Interviewer: The target is the SCO1 protein from Acaryochloris thomasi: MLSSQPVTSQISKPQLFWAVPAFSLQDQDQHTLRQKDLLGQVWVASFIYTSCPDVCPLITRQMAALRDALATSNLLGDSVRLVSFSVDPRRDTPSVLRRYAQDFDAENVQEWSFVTGKPAQMLQLLTEGFHLIVEPNVQAVSGEQSQTHSAATDEIAHSNRAMVIDRCGQVRAIHPVLDPERFRQLVTDLNSVVQEASDCAATVG

The starting binder is a nanobody: QVQLQESGGGLVQAGGSLRLSCAVSGITFSKYLMYWYRQAPGKQRELVAIITKSGTKYYADSAKGRFTISRDNTKNTVYLQMDNLKPEDTAVYYCNAWRGSRDYWGQGTQVTVSS

Predicted starting complex, target first:
């Protein structure tokens, strides 16, 4: 359960990392999700792919634990939204993501979106917009050639981190979700951001 | 009451095979993701394999090519077929049924692989 206790140590000024850039992606219901559609909401980004050869479903399992805690605290959907970005959009089509979402009981797209898009657009968003590390796609690479543009089209961004994004589209917290201590810190930072005043429009005019 | 009962463990020679079973009662089995974990003495529990509600399978590196997870929703049972066993596969193997906040564990079954 998310803590209802005030977070006195982080309340006034959680970190400000960077702004999430504009994007236009497709969710598991084949509807378009744009970055501007998330403005005014706090949301948590995570990064997954459904054909991961190892522990990646544990990331989604941790995000499901966060989803349940948010639901118990009456924050899910209206106050806080979850968005999981595919790092392998060639394999993760909307229908594949819908099946994956169903496996985690994440069938309400307004509460938890799983998004995909064109491979080059997604790779650029994940690396330049979310600052993820690029790695070779071990499932796609079978030859010795890891080379320039083949590596670029066969590369995926990789991260076991989740990011808290405030109502103004700014990344405020970044934590690996498979580390229990850091997951607790993510929840603490999320609570702090949810409690912030929502006045970013006043400064931008 | 929710019960997960593993079986099929035992002593086996290196290179041999075992099939673990986990019979599940007290839940709607078809709605749960099923996991196999293992824990060797003095080590942390580690993931071995996952099978989702839709039948998608995931394997840890140590299990790939040697282990196969499967499920039978009519028998409320998940299986782990372990082939080409190695001494480092010696561990207690645990069955785990998961659905969001619902997280149930079996008591484990010992697998011992002699060299």
């Amino acid at each position: 359960m998310l803590s209802s206790q005030p977070v006195t140590s982080q309340i006034s000024k959680p970190q400000l990392f960077w702004a999430v850039p504009a994007f236009s992606l497709q969710d598991q219901d084949q509807h378009t999700l744009r970055q501007k559609d998330l403005l005014g909401q706090v949301w948590v980004a995570s990064f997954i792919y459904t054909s991961c050869p190892d522990v990646c479903p544990l990331i989604t399992r941790q995000m499901a634990a966060l989803r349940d805690a948010l639901a118990t605290s009456n924050l899910l959907g209206d106050s806080v939204r979850l968005v999981s970005f595919s790092v392998d959009p060639r394999r993760d089509t909307p229908s594949v993501l819908r099946r994956y979402a169903q496996d985690f009981d994440a069938e309400n797209v307004q509460e938890w979106s799983f998004v995909t898009g064109k491979p080059a657009q997604m790779l650029q968003l994940l690396t330049e917009g979310f600052h993820l590390i690029v790695e070779p796609n071990v499932q796609a690479v079978s030859g010795e050639q890891s080379q320039t543009h083949s590596a670029a089209t066969d590369e995926i961004a990789h991260s076991n981190r989740a990011m808290v994004i405030d109502r103004c589209g700014q990344v405020r917290a970044i934590h690996p979700v498979l580390d229990p201590e850091r997951f607790r810190q993510l929840v603490t930072d999320l609570n702090s951001v949810v409690q912030e005043a929502s006045d970013c429009a006043a400064t931008v005019g | 009451q929710v019960q997960l009962q593993e079986s099929g463990g035992g002593l086996v020679q290196a290179g041999g095979s075992l099939r673990l079973s986990c019979a599940v009662s007290g839940i709607t089995f078809s709605k749960y993701l099923m996991y196999w974990y293992r824990q060797a003495p003095g080590k942390q529990r580690e993931l071995v394999a996952i099978i989702t509600k839709s039948g998608t399978k995931y394997y840890a590196d140590s299990a790939k090519g040697r282990f196969t997870i499967s499920r039978d929703n009519t028998k409320n049972t998940v299986y782990l077929q372990m082939d080409n066993l190695k001494p480092e596969d010696t561990a207690v193997y645990y069955c785990n049924a998961w659905r969001g906040s619902r997280d149930y564990w079996g008591q484990g079954t010992q697998v011992t692989v002699s060299s």

With both chains numbered sequentially, where is the site?

Designer: It spans the target's loop residues from Thr50 to Val55, a helical stretch from Pro57 to Ala69, and a second helical patch from Tyr100 to Phe104, followed by loop residue Asp105. All structures and binding effects here are computed, not measured.

Interviewer: The first trial is L33N/S101R, in CDR1 and CDR3. What happens?

Designer: It ranks far better and becomes the baseline, the design to beat. Binder Leu33 lies against target Phe104, whereas Asn33 hydrogen-bonds to the backbone of target Asp103. Binder Ser101 bonds to target Asp68 through its own backbone; the longer Arg101 rests on Asp68, bonds to its backbone and reaches target Thr72. Either mutation could account for the gain.

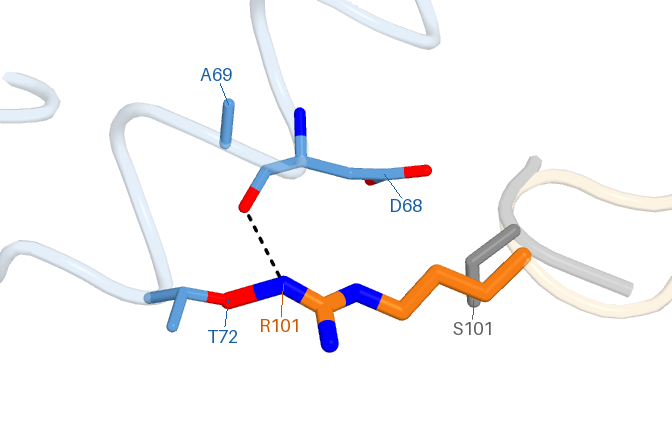
Binder S101R beside target Asp68, Ala69 and Thr72, with the old side chain gray, the new one orange and target residues blue. Throughout, dashed lines are the polar contacts of just the one model drawn; the text counts only contacts that most of the models share.

Interviewer: What about S54Y in CDR2?

Designer: That ranks far worse, with no reliable binding pose. Binder Ser54 hydrogen-bonds to target Arg99 and Asp103 through both backbone and side chain. A tyrosine ring is probably too large for such close quarters.

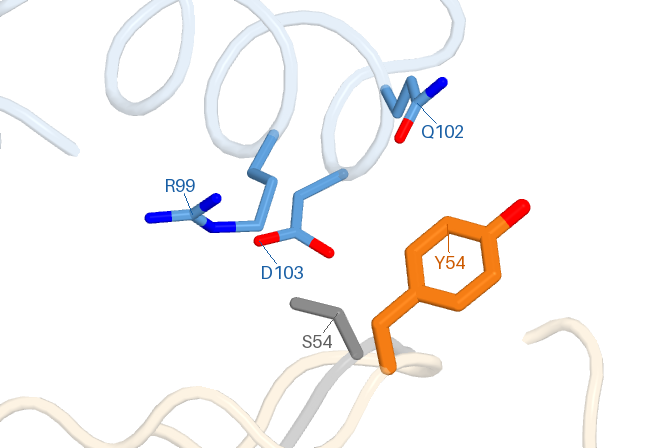
Binder S54Y near target Arg99, Gln102 and Asp103.

Interviewer: And Y59I/W98S, in CDR2 and CDR3?

Designer: The pair is predicted to be harmful. Binder Trp98 covers target Arg61, Ala64 and Phe104, while Ser98 keeps only Arg61, adding a hydrogen bond to it. Binder Tyr37 also bonds to Arg61, but binder Arg101 loses its bonds to the target's Asp68 backbone and Thr72. Binder position 59 only grazes the target either way, though it may share the blame.

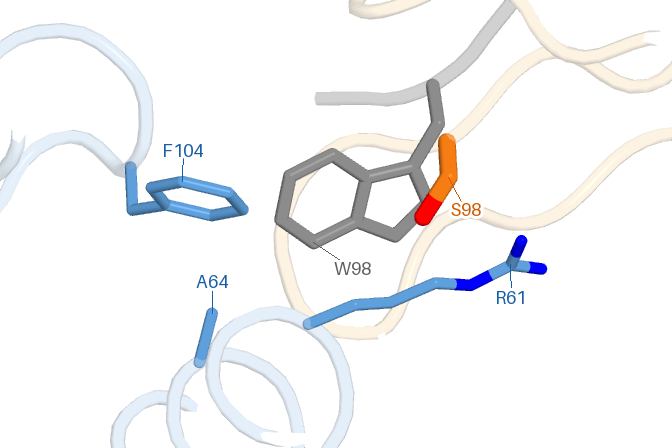
Binder W98S with target Arg61, Ala64 and Phe104.

Interviewer: How does Y58I in CDR2 fare?

Designer: Far worse than the baseline, and the complex cannot be modelled with confidence. Binder Tyr58 lies against target Thr50 and Pro57 and hydrogen-bonds to the Thr50 backbone. Isoleucine has neither a flat ring nor a hydroxyl, which likely explains the loss.

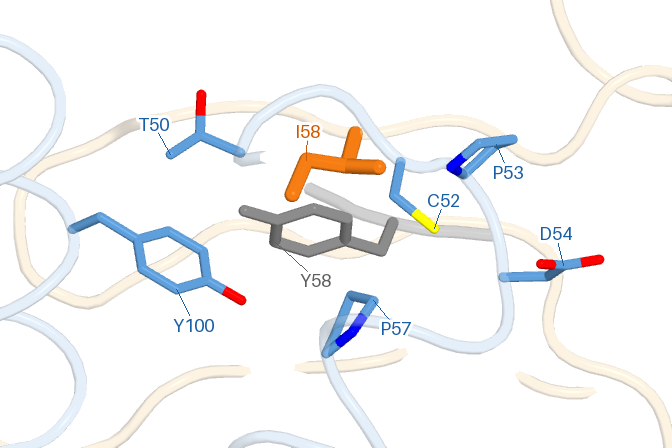
Binder Y58I among target Thr50, Cys52, Pro53, Asp54, Pro57 and Tyr100.

Interviewer: What does T52S do in the same loop?

Designer: It ranks worse. Both binder residues touch target Asp103 and hydrogen-bond to it, so the contacts don't explain the drop. Threonine's extra methyl group may help fill the space.

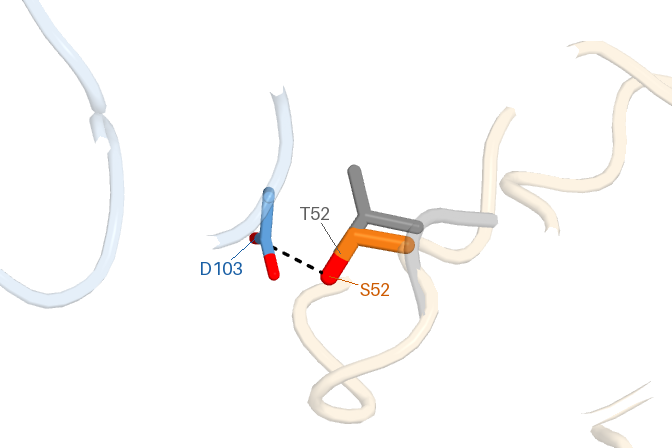
Binder T52S beside target Asp103.

Interviewer: Next is R99Y/D103N in CDR3.

Designer: The prediction is that it's harmful. Binder Arg99 forms a salt bridge with target Asp105, which Tyr99 hardly reaches. Binder Asp103's salt bridge with target Arg61 becomes a neutral hydrogen bond, and binder Lys53 lets go of the target's Gln102 backbone. Lost charge pairing is a plausible cause, but I can't assign it to either mutation.

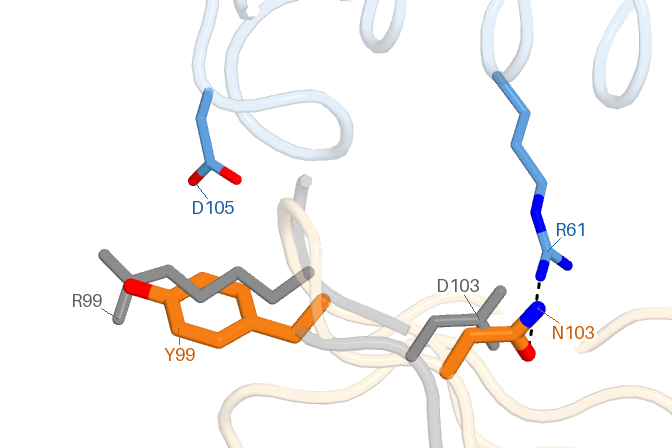
Binder R99Y/D103N with target Arg61 and Asp105.

Interviewer: And K53F/Y59V, both in CDR2?

Designer: This ranks far worse, and no dependable pose emerges. Binder Lys53 bonds to the target's Gln102 backbone, leans on its Asp103 and pairs with its Asp105. Phenylalanine offers neither charge nor a side-chain hydrogen bond. That makes it my suspect, although binder Tyr59, at the fringe of the site, changes too.

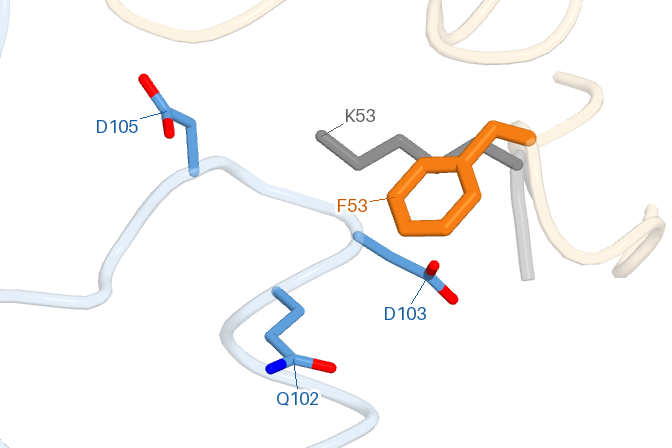
Binder K53F near target Gln102, Asp103 and Asp105.

Interviewer: What comes of Y59R/D103S, in CDR2 and CDR3?

Designer: A far worse ranking. Binder Arg59 makes a backbone-to-backbone hydrogen bond with target Pro53, which Tyr59 only brushes. However, binder Ser103 offers target Arg61 a hydrogen bond in place of a salt bridge, and binder Arg101 loses its bonds to the target's Asp68 backbone and Thr72. Which change matters most is unclear.

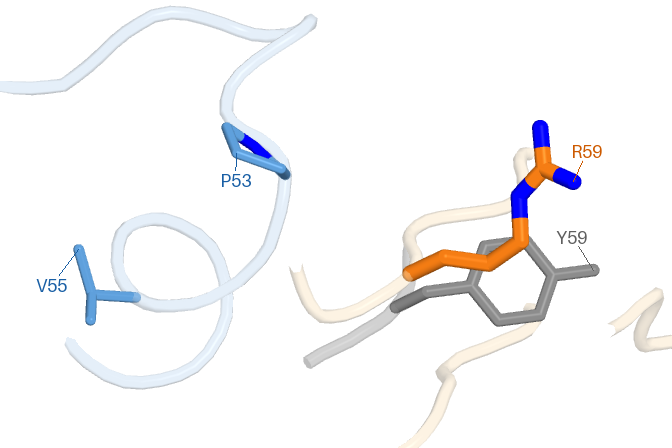
Binder Y59R beside target Pro53 and Val55.

Interviewer: How about W98V alone, in CDR3?

Designer: It is predicted to be helpful and becomes the baseline. Binder Val98 stays against target Arg61, giving up tryptophan's contacts with Ala64 and Phe104. Binder Leu47 now meets target Asp54, and binder Arg101 trades its bonds to the Asp68 backbone and Thr72 for contact with target Ala65 and Ala69. A compact nonpolar residue may let the surfaces settle together. Losing the tryptophan or those bonds therefore needn't be what hurts Y59I/W98S.

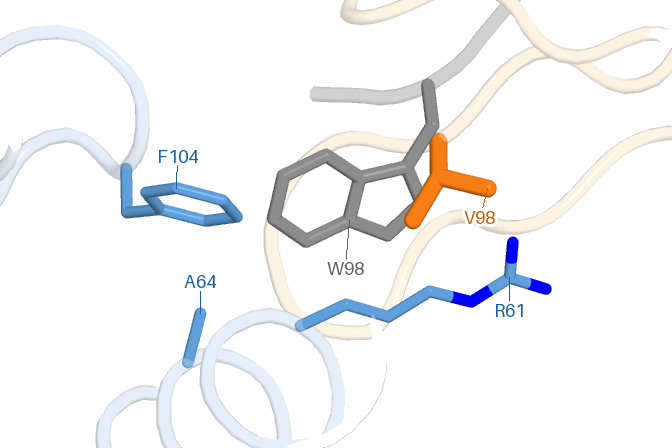
Binder W98V with target Arg61, Ala64 and Phe104.

Interviewer: Then N33Y/K53H, in CDR1 and CDR2?

Designer: It ranks far worse, leaving the pose uncertain. Bulky tyrosine replaces binder Asn33, which bonds to the target's Asp103 backbone. Histidine is shorter than binder Lys53 and mostly neutral, so it is a poor partner for target Asp105. Either could be responsible.

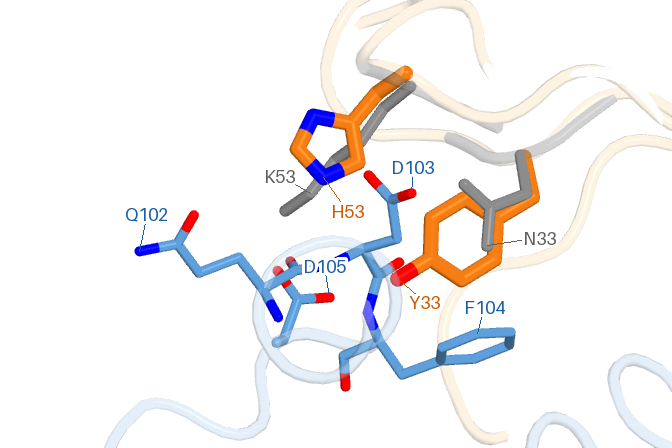
Binder N33Y/K53H laid onto the earlier design's pose, with target Gln102, Asp103, Phe104 and Asp105.

Interviewer: What does S54K bring to CDR2?

Designer: It is predicted to be very harmful, with no convincing placement on the target. Binder Ser54 hydrogen-bonds to target Asp103. Lysine might seem a natural partner for an aspartate, but taken with the tyrosine result, this suggests there is room only for something small.

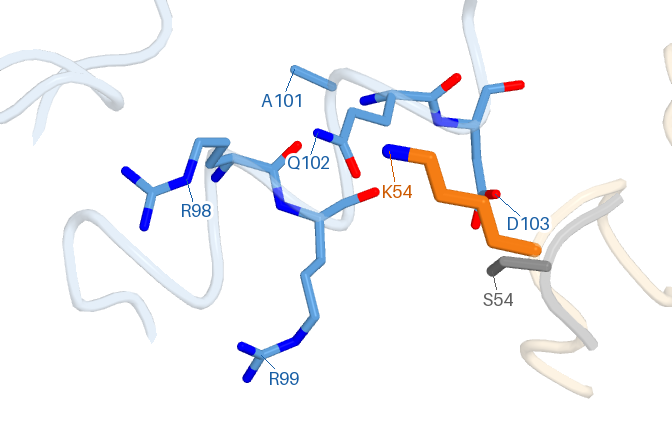
Binder S54K laid onto the earlier design's pose, with target Arg98, Arg99, Ala101, Gln102 and Asp103.

Interviewer: And R101L in CDR3?

Designer: Leucine ranks better and is carried forward. Like arginine, binder Leu101 rests on target Ala65, Asp68 and Ala69 and bonds to Asp68 through its backbone. Unchanged contacts leave the gain unexplained, though a shorter, uncharged side chain may sit more comfortably beside the alanines.

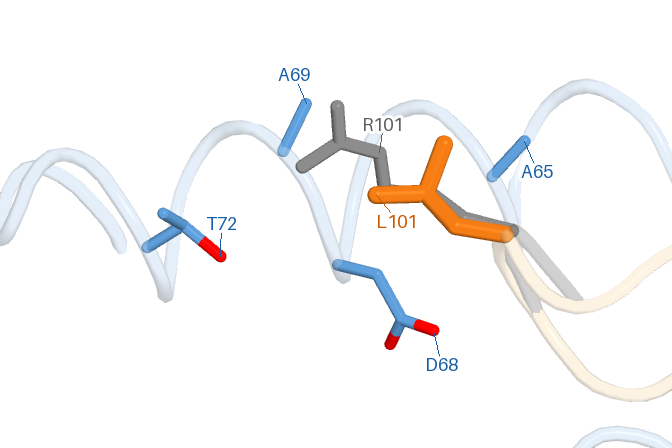
Binder R101L with target Ala65, Asp68, Ala69 and Thr72.

Interviewer: What about T52L/D103N, in CDR2 and CDR3?

Designer: The pair is predicted to be helpful, and both mutations join the baseline. Binder Leu52 gives up threonine's hydrogen bond to target Asp103 but nestles against target Tyr100, Asp103 and Phe104. Binder Leu47 and Ile50 gain contact with target Val55, and Ile50 with target Leu58. Binder Asn103, without aspartate's salt bridge, only skims target Arg61. The added nonpolar contact probably outweighs the polar losses, though neither mutation is tested alone.

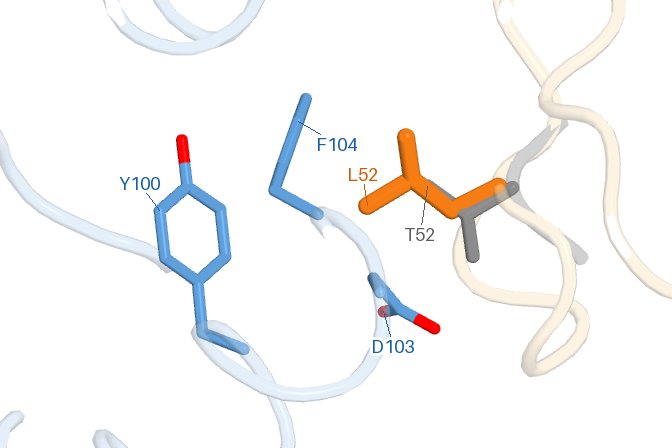
Binder T52L with target Tyr100, Asp103 and Phe104.

Interviewer: How does V98D/R99V in CDR3 compare?

Designer: It ranks far worse and yields no trustworthy pose. Aspartate could in principle pair with target Arg61, but it puts a charge where binder Val98 makes a close nonpolar contact. Valine also removes binder Arg99's salt bridge with target Asp105. Both may contribute.

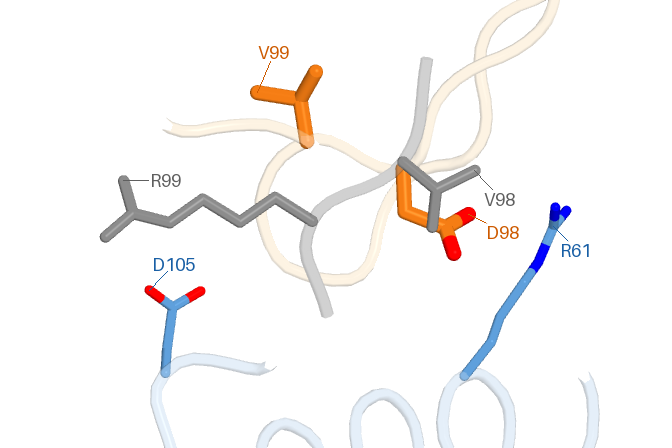
Binder V98D/R99V laid onto the earlier design's pose, with target Arg61 and Asp105.

Interviewer: And Y35W/L52Y, in CDR1 and CDR2?

Designer: That ranks worse. Binder Trp35 adds target Pro57 to tyrosine's contacts with Leu58 and Arg61, while binder Tyr52 keeps target Asp103 and Phe104 but loses Tyr100. Binder Tyr58 gains bonds to the target's Pro53 and Asp54 backbone. Yet binder Leu47 and Ile50 both leave target Val55, and Leu47 leaves Leu58, so the larger rings may be propping the surfaces apart.

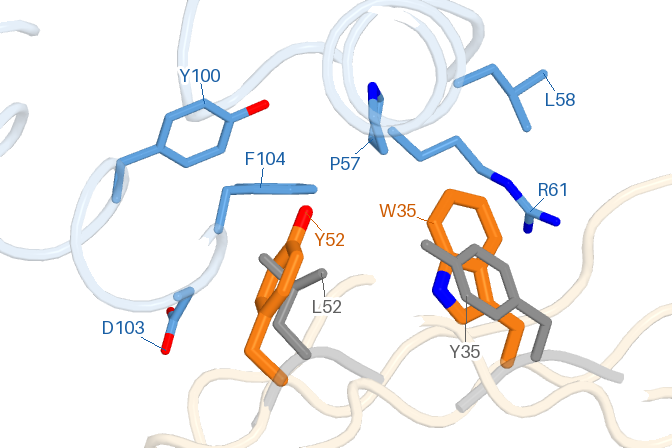
Binder Y35W/L52Y with target Pro57, Leu58, Arg61, Tyr100, Asp103 and Phe104.

Interviewer: What happens with Y58T/Y59A in CDR2?

Designer: It is predicted to be very harmful, and the binder shifts. Binder Thr58 bonds to the backbone of target Pro53 and Asp54 instead of Thr50, and binder Ala59 just brushes target Leu58. New contacts include a salt bridge from binder Lys64 to target Asp54, but binder Tyr35 leaves target Leu58, and binder Leu47 and Ile50 leave target Val55. Together with Y58I, this suggests Tyr58 helps hold the pose.

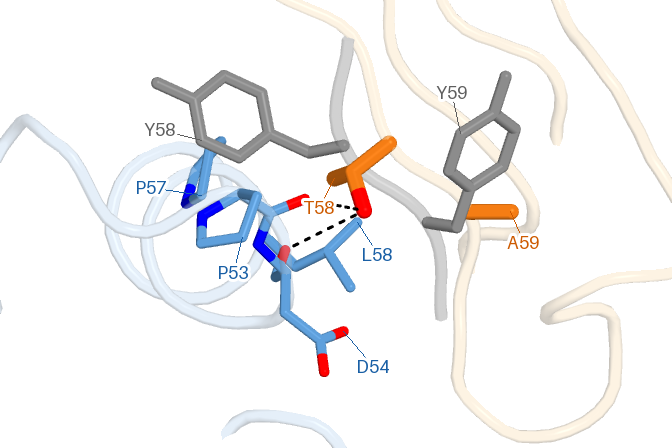
Binder Y58T/Y59A, with the old binder laid onto the new pose, near target Pro53, Asp54, Pro57 and Leu58.

Interviewer: And K57T/L101S, in CDR2 and CDR3?

Designer: The pair is predicted to be harmless, ranking about the same, so the baseline stays. Binder position 57 has no lasting target contact either way. Binder Ser101 loses leucine's contact with target Ala65 and Ala69, but keeps the backbone bond to Asp68 and adds a side-chain bond to it. That looks like an even trade.

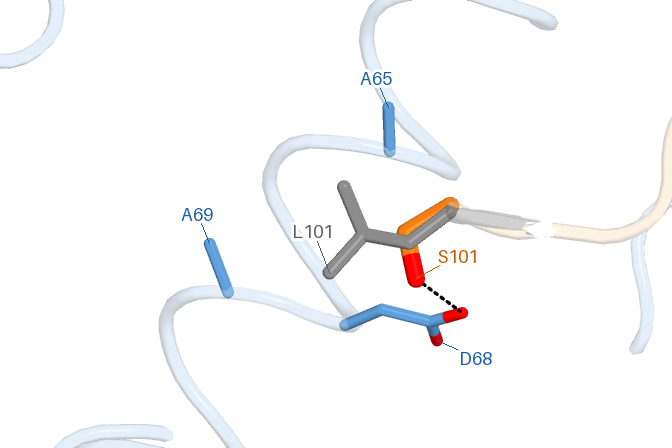
Binder L101S with target Ala65, Asp68 and Ala69.

Interviewer: What about L52G/L101R, in those same loops?

Designer: It ranks far worse, with no credible pose. Glycine removes the side chain that binder Leu52 sets against target Tyr100, Asp103 and Phe104. Arginine at binder position 101 ranks below leucine but supports a pose in earlier baselines, so glycine is the likelier main cause.

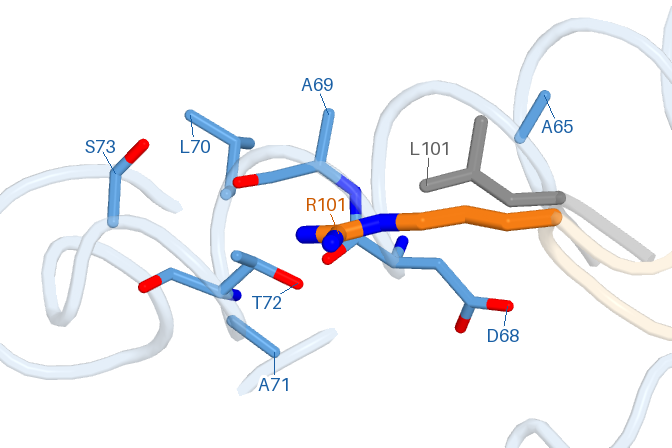
Binder L101R laid onto the earlier design's pose, with target Ala65 and Asp68 through Ser73.

Interviewer: Which design is best overall?

Designer: The one carrying L33N/T52L/W98V/S101L/D103N. It ranks far better than the start and has a confidently predicted interface: QVQLQESGGGLVQAGGSLRLSCAVSGITFSKYNMYWYRQAPGKQRELVAIILKSGTKYYADSAKGRFTISRDNTKNTVYLQMDNLKPEDTAVYYCNAVRGLRNYWGQGTQVTVSS

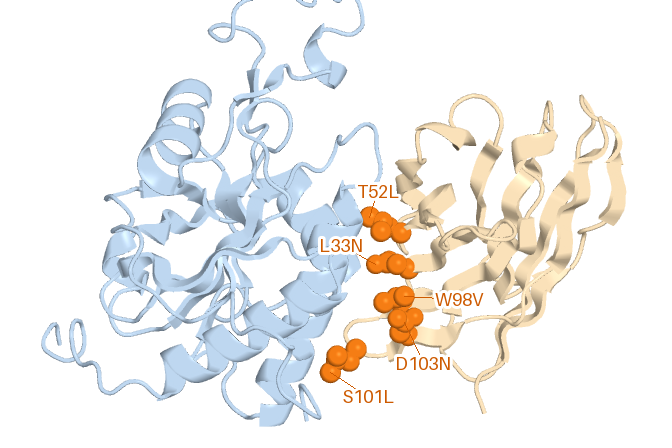
The final complex, with the target pale blue, the binder pale orange and side chains that differ from the start as orange spheres.

Interviewer: So what does this target want from a binder?

Designer: The predictions favor a nonpolar center with polar anchors around it. Binder Tyr35, Leu47 and Ile50 cover the target's Val55, Pro57 and Leu58 patch, and binder Tyr58 links target Pro57 and the Thr50 backbone. Medium-sized nonpolar residues do well at binder positions 52 and 98: leucine against target Tyr100 and Phe104, and valine against target Arg61.

Around target Asp103, they favor a small polar Ser54 on the binder, with Asn33 bonding to the target backbone. Positive charges at binder positions 53 and 99 pair with target Asp105, though both are only tested alongside other mutations. Binder position 101 accepts leucine or serine beside target Asp68, and the salt bridge from binder position 103 appears dispensable in the Leu52 design.

The clearest things to avoid are large residues at binder position 54 and losing Tyr58. Less certainly, avoid shrinking position 52, enlarging 35 and 52 together, putting a charge at 98, or replacing Tyr59, which changes only in pairs that rank worse.